The target is a TonB C-terminal domain-containing protein from unclassified Cyanobacteriota.

Target sequence: MANTSDILHPDDPKYNDRLATLLEGNRELSAEELKQLGIRLDRDLKLRVGLLVETNGTATVLPNTTKVESGNITADVAERLAKKIIQQWKFQPTLQEGKPIPRAYYLPITISPLKK

Starting minibinder sequence: SNNARFRIPSLLVPLLAGEEGLVVNDNGDVEVKPMTNKEMIELLETVLALLEEKIREASGGMAALYRRLYNELVARRAEVRREYAAEQ

Here is the predicted structure of the unmutated complex.
């Protein structure tokens, strides 16, 4: 019998239910990408983005849900930025009873200038 | 101009009823900025409209999954609408 002390027990809430989590993706934007969006980034931008995380781990930015919490850009520009960020990210999907399900979230994002 | 780096917390904040999503900020601390009830209604209206389209386009098990989410968010919308009405 294998040592069971390290095995996640089936009745543990984490065994079968899990919120979506960010798995991987690029964490930088180039100055060129920011320029193409019309963004001059001289201080932190803070956004709140609505997402639908799909069963396959991709996510869709929900239209008209992006808010600028801090920064000097319009909501429309912020939504385009959010789409650019999110489209290349992979998520571990939401699990419910051990199965991937689609689920809606909001995601705070802070975008900071890199000093060079 | 400079390149930019974005920071994303490890946990997303779910929109489902009865769940207070926990957001890990840039410093690793948990932080939530609450939506107003009006903002939440507008968000839920948008999500529900999108899910209607997804249900029509999907087949079999995927349509059932989208329908399940749809029904949960309809219940959430009803709850938030009652809270908003009580504020008036």
């Amino acid at each position: 019998m294998a040592n069971t002390s390290d095995i996640l027990h089936p009745d543990d809430p984490k065994y079968n239910d899990r919120l979506a989590t960010l798995l991987e993706g690029n964490r930088e934007l180039s100055a060129e990408e920011l320029k193409q969006l019309g963004i001059r980034l001289d201080r932190d931008l803070k956004l709140r983005v609505g997402l639908l995380v799909e069963t396959n781990g991709t996510a869709t930015v929900l239209p008209n849900t992006t808010k600028v919490e801090s920064g000097n850009i319009t909501a429309d520009v912020a939504e385009r930025l959010a789409k650019k960020i999110i489209q290349q990210w992979k998520f571990q999907p939401t699990l419910q009873e051990g199965k991937p399900i689609p689920r809606a979230y909001y995601l705070p994002i802070t975008i900071s200038p890199l000093k060079k | 101009s400079n390149n930019a780096r974005f920071r994303i917390p490890s946990l997303l904040v779910p929109l489902l009823a009865g769940e207070e999503g926990l957001v890990v900020n840039d410093n690793g601390d948990v932080e939530v900025k609450p939506m107003t009830n009006k903002e939440m209604i507008e968000l839920l209206e948008t999500v529900l409209a999108l899910l209607e389209e997804k249900i029509r386009e999907a087949s079999g098990g995927m349509a059932a999954l989208y329908r399940r989410l749809y029904n949960e968010l309809v219940a959430r919308r009803a709850e938030v609408r009652r809270e908003y009405a009580a504020e008036q």

Every structure and binding outcome here is a computational prediction, and none comes from an assay.

Is Ile8→Phe likely to make the binder stickier toward the target?

Prediction: No, binding is likely unchanged. Ile8, in a binder loop, rests against the target's Leu22, Trp89, Leu107 and Ile109. Phenylalanine keeps these hydrophobic partners and adds Ile85, but the binder's Phe6 loses Trp89 and its Leu15 loses Tyr105. The gains and losses may cancel, and the starting design remains the parent sequence.

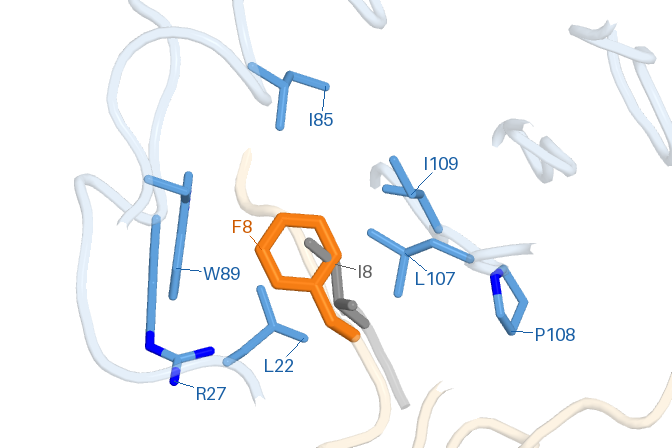
Ile8→Phe near the target's Leu22, Trp89, Leu107 and Ile109, with the old side chain gray, the new one orange and target residues blue. Throughout, dashed lines are the polar contacts of just the one model drawn; the text counts only contacts that most of the models share.

Is Ser1→Gln a good idea or a bad idea for binding?

Prediction: Neither, as modelled binding holds steady. The binder's N-terminal serine only grazes the target's Ala31. The longer glutamine lies against Ala31 and Leu34 and hydrogen-bonds to the target backbone at Ile39 and Leu41. Chain ends are often mobile, which may limit the value of these contacts. The mutation is not kept.

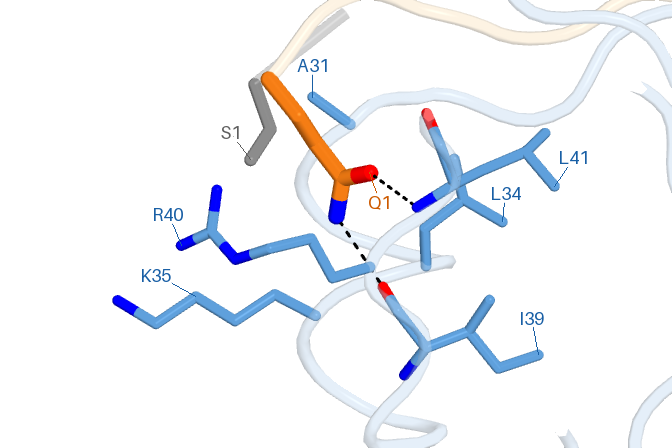
Ser1→Gln beside the target's Ala31, Leu34, Ile39 and Leu41.

Is Val13→Met worth making?

Prediction: Not for binding, where no change is expected. Either residue at this binder loop position touches the target's Tyr106 and shares a backbone hydrogen bond with it. Methionine also reaches the target's Pro108, while the binder's Asn2 and Phe6 each give up a contact. The backbone pairing may matter more than side-chain length, and valine stays.

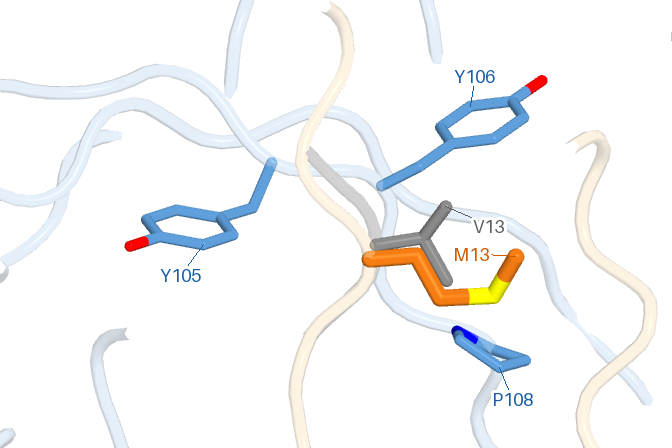
Val13→Met with the target's Tyr105, Tyr106 and Pro108.

Would the Tyr66→Arg mutant bind better or worse than the parent sequence?

Prediction: Far worse, with a large drop in computed binding. From the binder's second helix, Tyr66 hydrogen-bonds to the target's Glu54 and lies against both Glu54 and Pro102. Arginine might seem a natural partner for glutamate, but the mutant cannot be placed reliably on the target, so its contacts are unknown. Tyrosine's rigid ring and hydroxyl plausibly provide a fit that a flexible, charged chain cannot. Tyrosine stays.

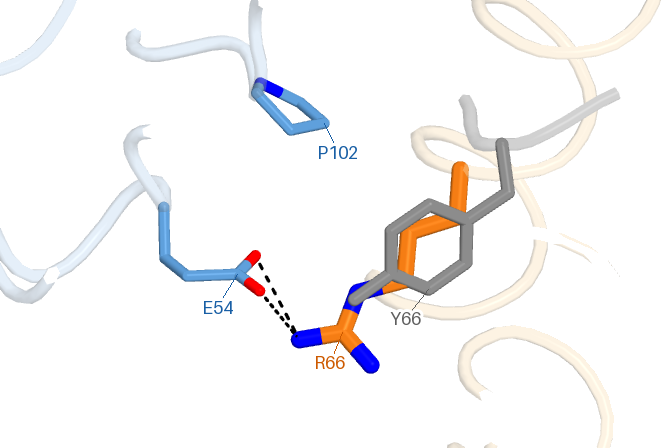
Tyr66→Arg with the target's Glu54 and Pro102.

Does Leu11→Asp compromise binding?

Prediction: No, binding is expected to stay intact. Leu11, in a binder loop, only brushes the target's Thr21, and aspartate does the same. Apart from some reshuffling, mostly near the binder's N-terminus, little changes. Tolerance of a charge suggests that this position is exposed to solvent. The parent sequence stands.

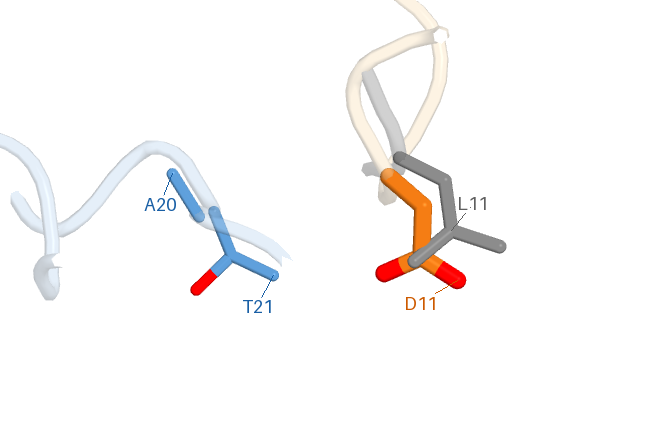
Leu11→Asp near the target's Ala20 and Thr21.

Is Leu11→Met likely to make the binder stickier?

Prediction: No, it is likely about as sticky as before. Where leucine skims the target's Thr21, methionine settles against the target's Leu19. The binder's Asp26 also gains a salt bridge to the target's Lys46, and its Phe6 loses the target's Asn26. Extra hydrophobic contact here appears to count for little, and the mutant is set aside.

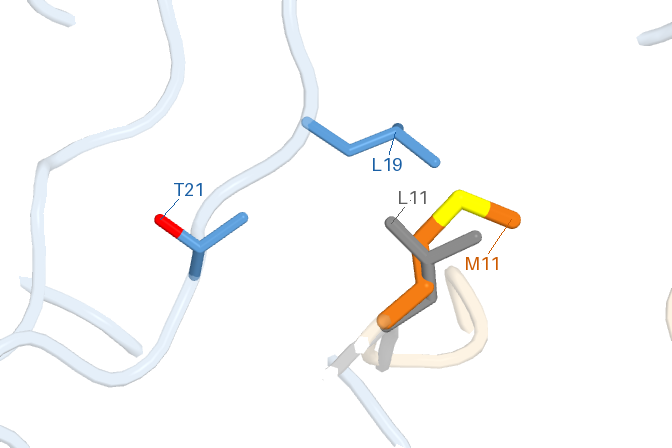
Leu11→Met near the target's Leu19 and Thr21.

Good idea or bad idea for binding: Phe6→Ile?

Prediction: Good idea, since predicted affinity rises. Phe6, on the binder's first strand, spans the target's Asn26 through Leu29, along with Ile85, Trp89, Ile109 and Ile111. Isoleucine loses Asn26, Ile109 and Ile111 but keeps the rest, including the backbone hydrogen bond to Arg27. Elsewhere, the binder's Glu31 gains a salt bridge to the target's Lys46, and its Val32 meets the target's Pro108. A smaller, β-branched side chain suits a strand and may sit more comfortably in this hydrophobic site. The mutant becomes the parent sequence.

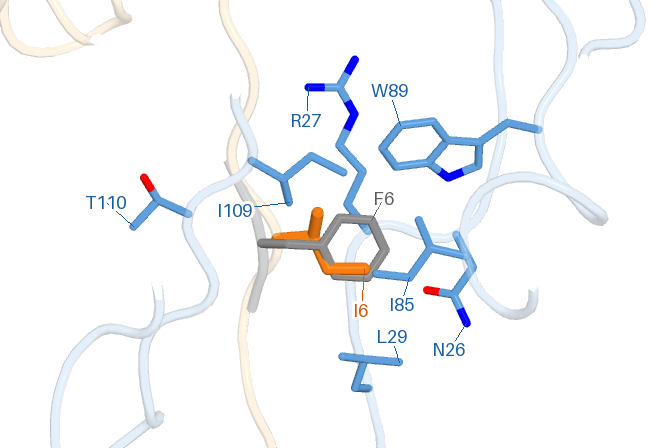
Phe6→Ile among the target's Arg27, Leu29, Ile85 and Trp89.

With Ile6 in place, is Ile8→Phe worth making?

Prediction: Probably not, as binding is predicted to fall. The ring keeps the target's Leu22, Trp89 and Leu107 but trades Ile109 for Arg27. The binder's Pro9 loses Leu107, and the new Glu31 and Val32 contacts vanish. This mutation was neutral alongside Phe6, so the room for a ring at position 8 seems to depend on its neighbor. Ile8 stays.

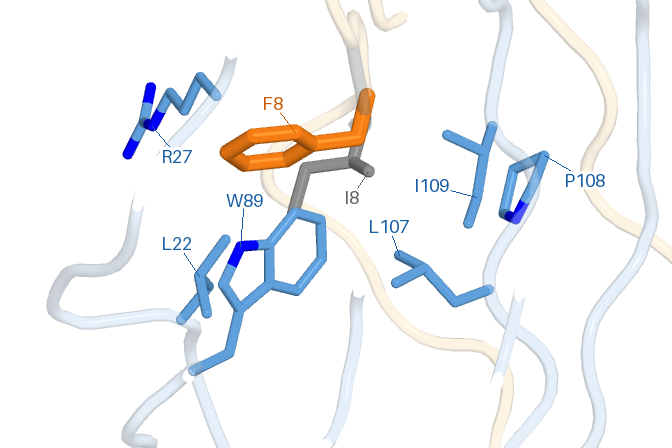
Ile8→Phe with the target's Leu22, Arg27, Trp89, Leu107 and Ile109.

Would the Pro9→Lys mutant bind better or worse than the parent sequence?

Prediction: Worse, with a drop in modelled binding. Pro9, in a binder loop, nestles against the target's Leu107 and Pro108, whereas lysine only skims Pro108. The binder also loses its Glu31 salt bridge, and its Met35 and Glu39 let go of the target's Arg48. Proline probably both stiffens the loop and supplies a compact nonpolar surface, and it is retained.

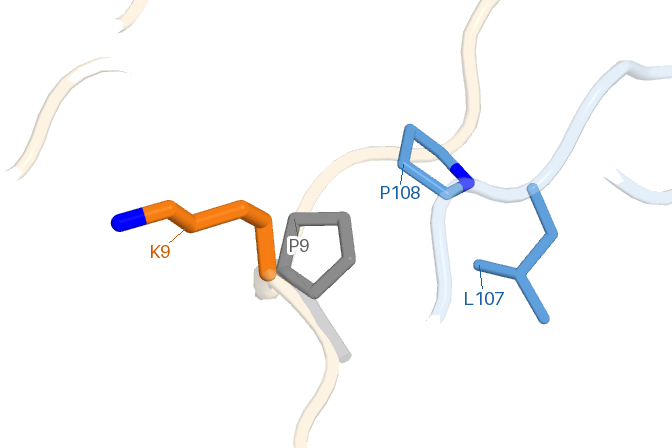
Pro9→Lys beside the target's Leu107 and Pro108.

Does Ser10→Leu compromise binding?

Prediction: No, computed binding is intact. Serine and leucine alike make only glancing contact with the target's Thr21, so the added hydrophobic surface at this loop position seems to go unused. The binder's Glu31 loses its salt bridge without apparent cost. Serine stays.

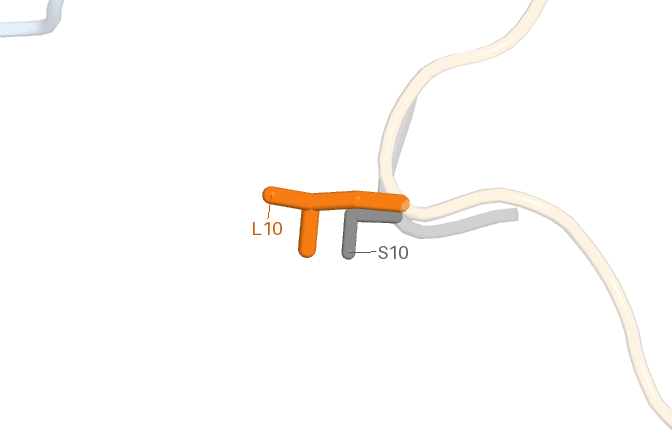
Ser10→Leu, with no target residue close enough to be drawn.

Is Leu11→Arg likely to make the binder stickier?

Prediction: Yes, likely stickier. Leucine's faint contact with the target's Thr21 gives way to an equally faint one with Leu19. The binder's Asn2 gains the target's Lys116 and its Ile6 gains the target's Ile111, while the Glu31 salt bridge is lost. Arginine's own contacts do not explain the improvement, and the neutral aspartate and methionine mutants were made on a different parent. Arg11 joins Ile6 in the parent sequence.

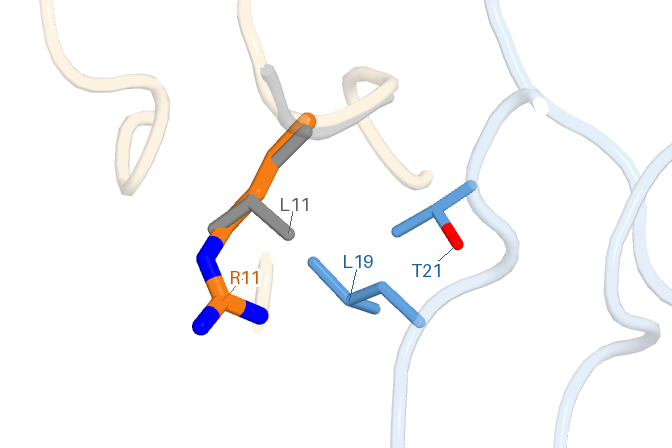
Leu11→Arg near the target's Leu19 and Thr21.

Is Val47→Phe a good idea or a bad idea for binding?

Prediction: Good idea, with a rise in modelled affinity. On the binder's first helix, Val47 touches the target's Leu62 and Ala104. Phenylalanine keeps both and extends to Leu51 and Leu52, probably covering a hydrophobic patch that valine is too short to fill. The binder also adds a salt bridge from Arg5 to the target's Glu28, a hydrogen bond from Arg68 to the target's Gln96, and a contact from Leu73 to Ala104. Phe47 is carried forward.

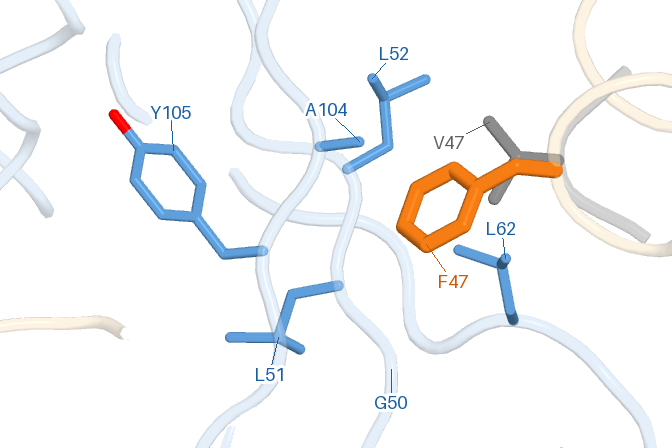
Val47→Phe with the target's Leu51, Leu52, Leu62 and Ala104.

On a parent carrying Ile6, Arg11 and Phe47, is Ile8→Phe worth making?

Prediction: Probably not, since weaker binding is expected. The ring again exchanges the target's Ile109 for Arg27. The binder's Pro9 again loses the target's Leu107, and its Ile6 loses the target's Glu28. The repeat supports the idea that, alongside Ile6, a ring here displaces its neighbors. Ile8 stays.

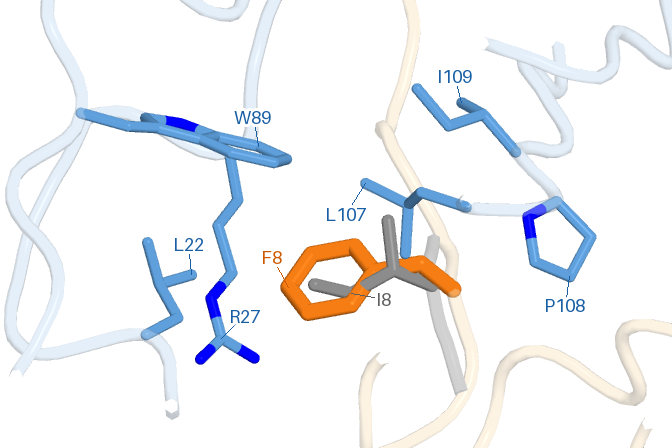
Ile8→Phe amid the target's Leu22, Arg27, Trp89, Leu107 and Ile109.

Would the Leu12→Met mutant bind better or worse than the parent sequence?

Prediction: Worse, as computed binding drops. Both side chains reach from the binder's loop to the target's Ala20, Phe91, Tyr105 and Leu107, so the contacts do not explain the loss. Branched leucine may simply fit this partly aromatic pocket more snugly than flexible methionine. Leucine stays.

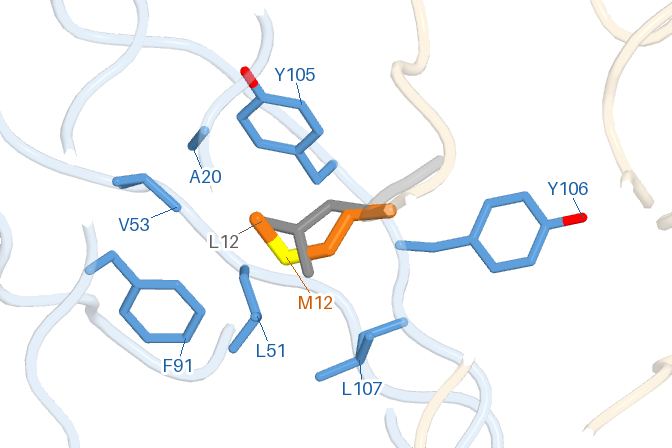
Leu12→Met among the target's Ala20, Phe91, Tyr105 and Leu107.

Does Glu31→Asp compromise binding?

Prediction: No, binding is expected to hold. In this parent, the binder's loop residue Glu31 only grazes the target's Pro108, and the shorter aspartate makes no lasting contact. There seems to be little to lose here, and the parent sequence is unchanged.

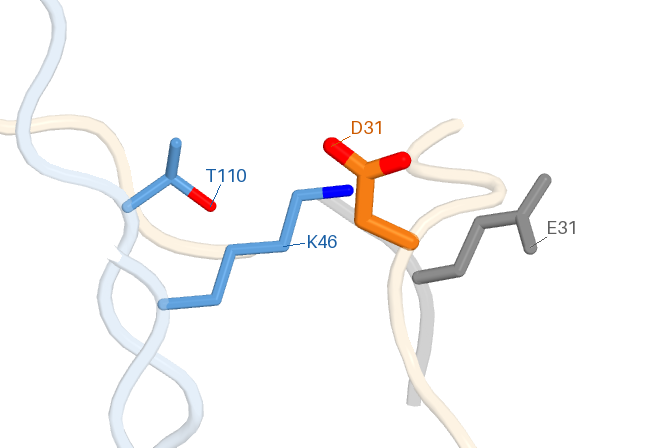
Glu31→Asp near the target's Lys46 and Thr110.

Is Ala4→Tyr likely to make the binder stickier?

Prediction: No, likely less sticky. Ala4, on the binder's first strand, forms a backbone hydrogen bond with the target's Leu29. Tyrosine keeps it and adds the target's Ala31, Leu34, Leu41, Ile111, Ser112 and Pro113. However, the binder's Asn2 and Asn3 rearrange, roughly swapping their holds on the target's Leu114 and Ala31, and Asn3 loses the target's Ser30. The bulky ring may be forcing its way into a tight space. Alanine stays.

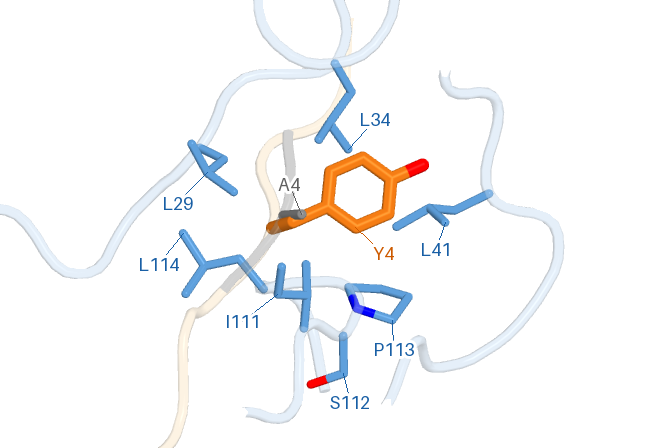
Ala4→Tyr with the target's Leu29, Leu34, Leu41, Ile111 and Pro113.

Good idea or bad idea for binding: Met35→Phe?

Prediction: Bad idea, because predicted binding falls. Met35, in a binder loop, lies against the target's Arg48 and Tyr106. Phenylalanine keeps both, and it and the binder's Glu39 each gain a contact with the target's Lys67. Nothing lost accounts for the result, though a rigid ring may adapt less well than methionine among these long, charged side chains. Methionine stays.

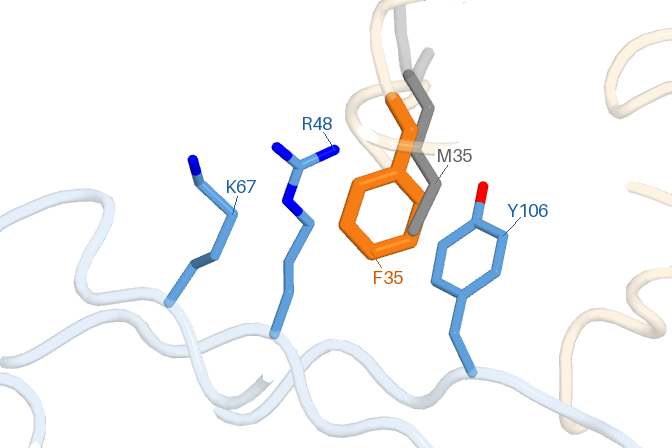
Met35→Phe with the target's Arg48, Lys67 and Tyr106.

The best design overall carries Phe6→Ile, Leu11→Arg and Val47→Phe. It is predicted to bind far better than the starting design, with a confidently modelled interface.

Final sequence: SNNARIRIPSRLVPLLAGEEGLVVNDNGDVEVKPMTNKEMIELLETFLALLEEKIREASGGMAALYRRLYNELVARRAEVRREYAAEQ

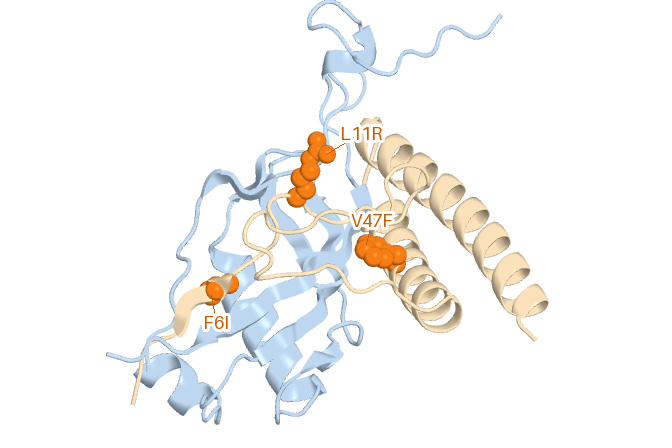
The final complex, with the target pale blue, the binder pale orange and the side chains that differ from the start as orange spheres.

The predictions favor a binder whose residues 3 to 7, 13 and 15 pair backbone to backbone with the target, anchored by well-fitted hydrophobic side chains. These are isoleucines at 6 and 8 against the target's Trp89 and its neighbors, proline at 9 against Leu107 and Pro108, and leucine at 12 against Phe91 and Tyr105. On the binder's helices, they favor an aromatic ring at 47, over the target's Leu52 and Leu62, and tyrosine at 66, beside Glu54 and Pro102. Arginine is favored at binder position 11 for unclear reasons, while positions 1, 10, 13 and 31 tolerate the changes tried.

The predictions argue most strongly against arginine at 66. They also disfavor lysine at 9, methionine at 12, tyrosine at 4, phenylalanine at 35, and phenylalanine at 8 once Ile6 is present. In these models, how well a side chain fits appears to matter more than how many target residues it touches.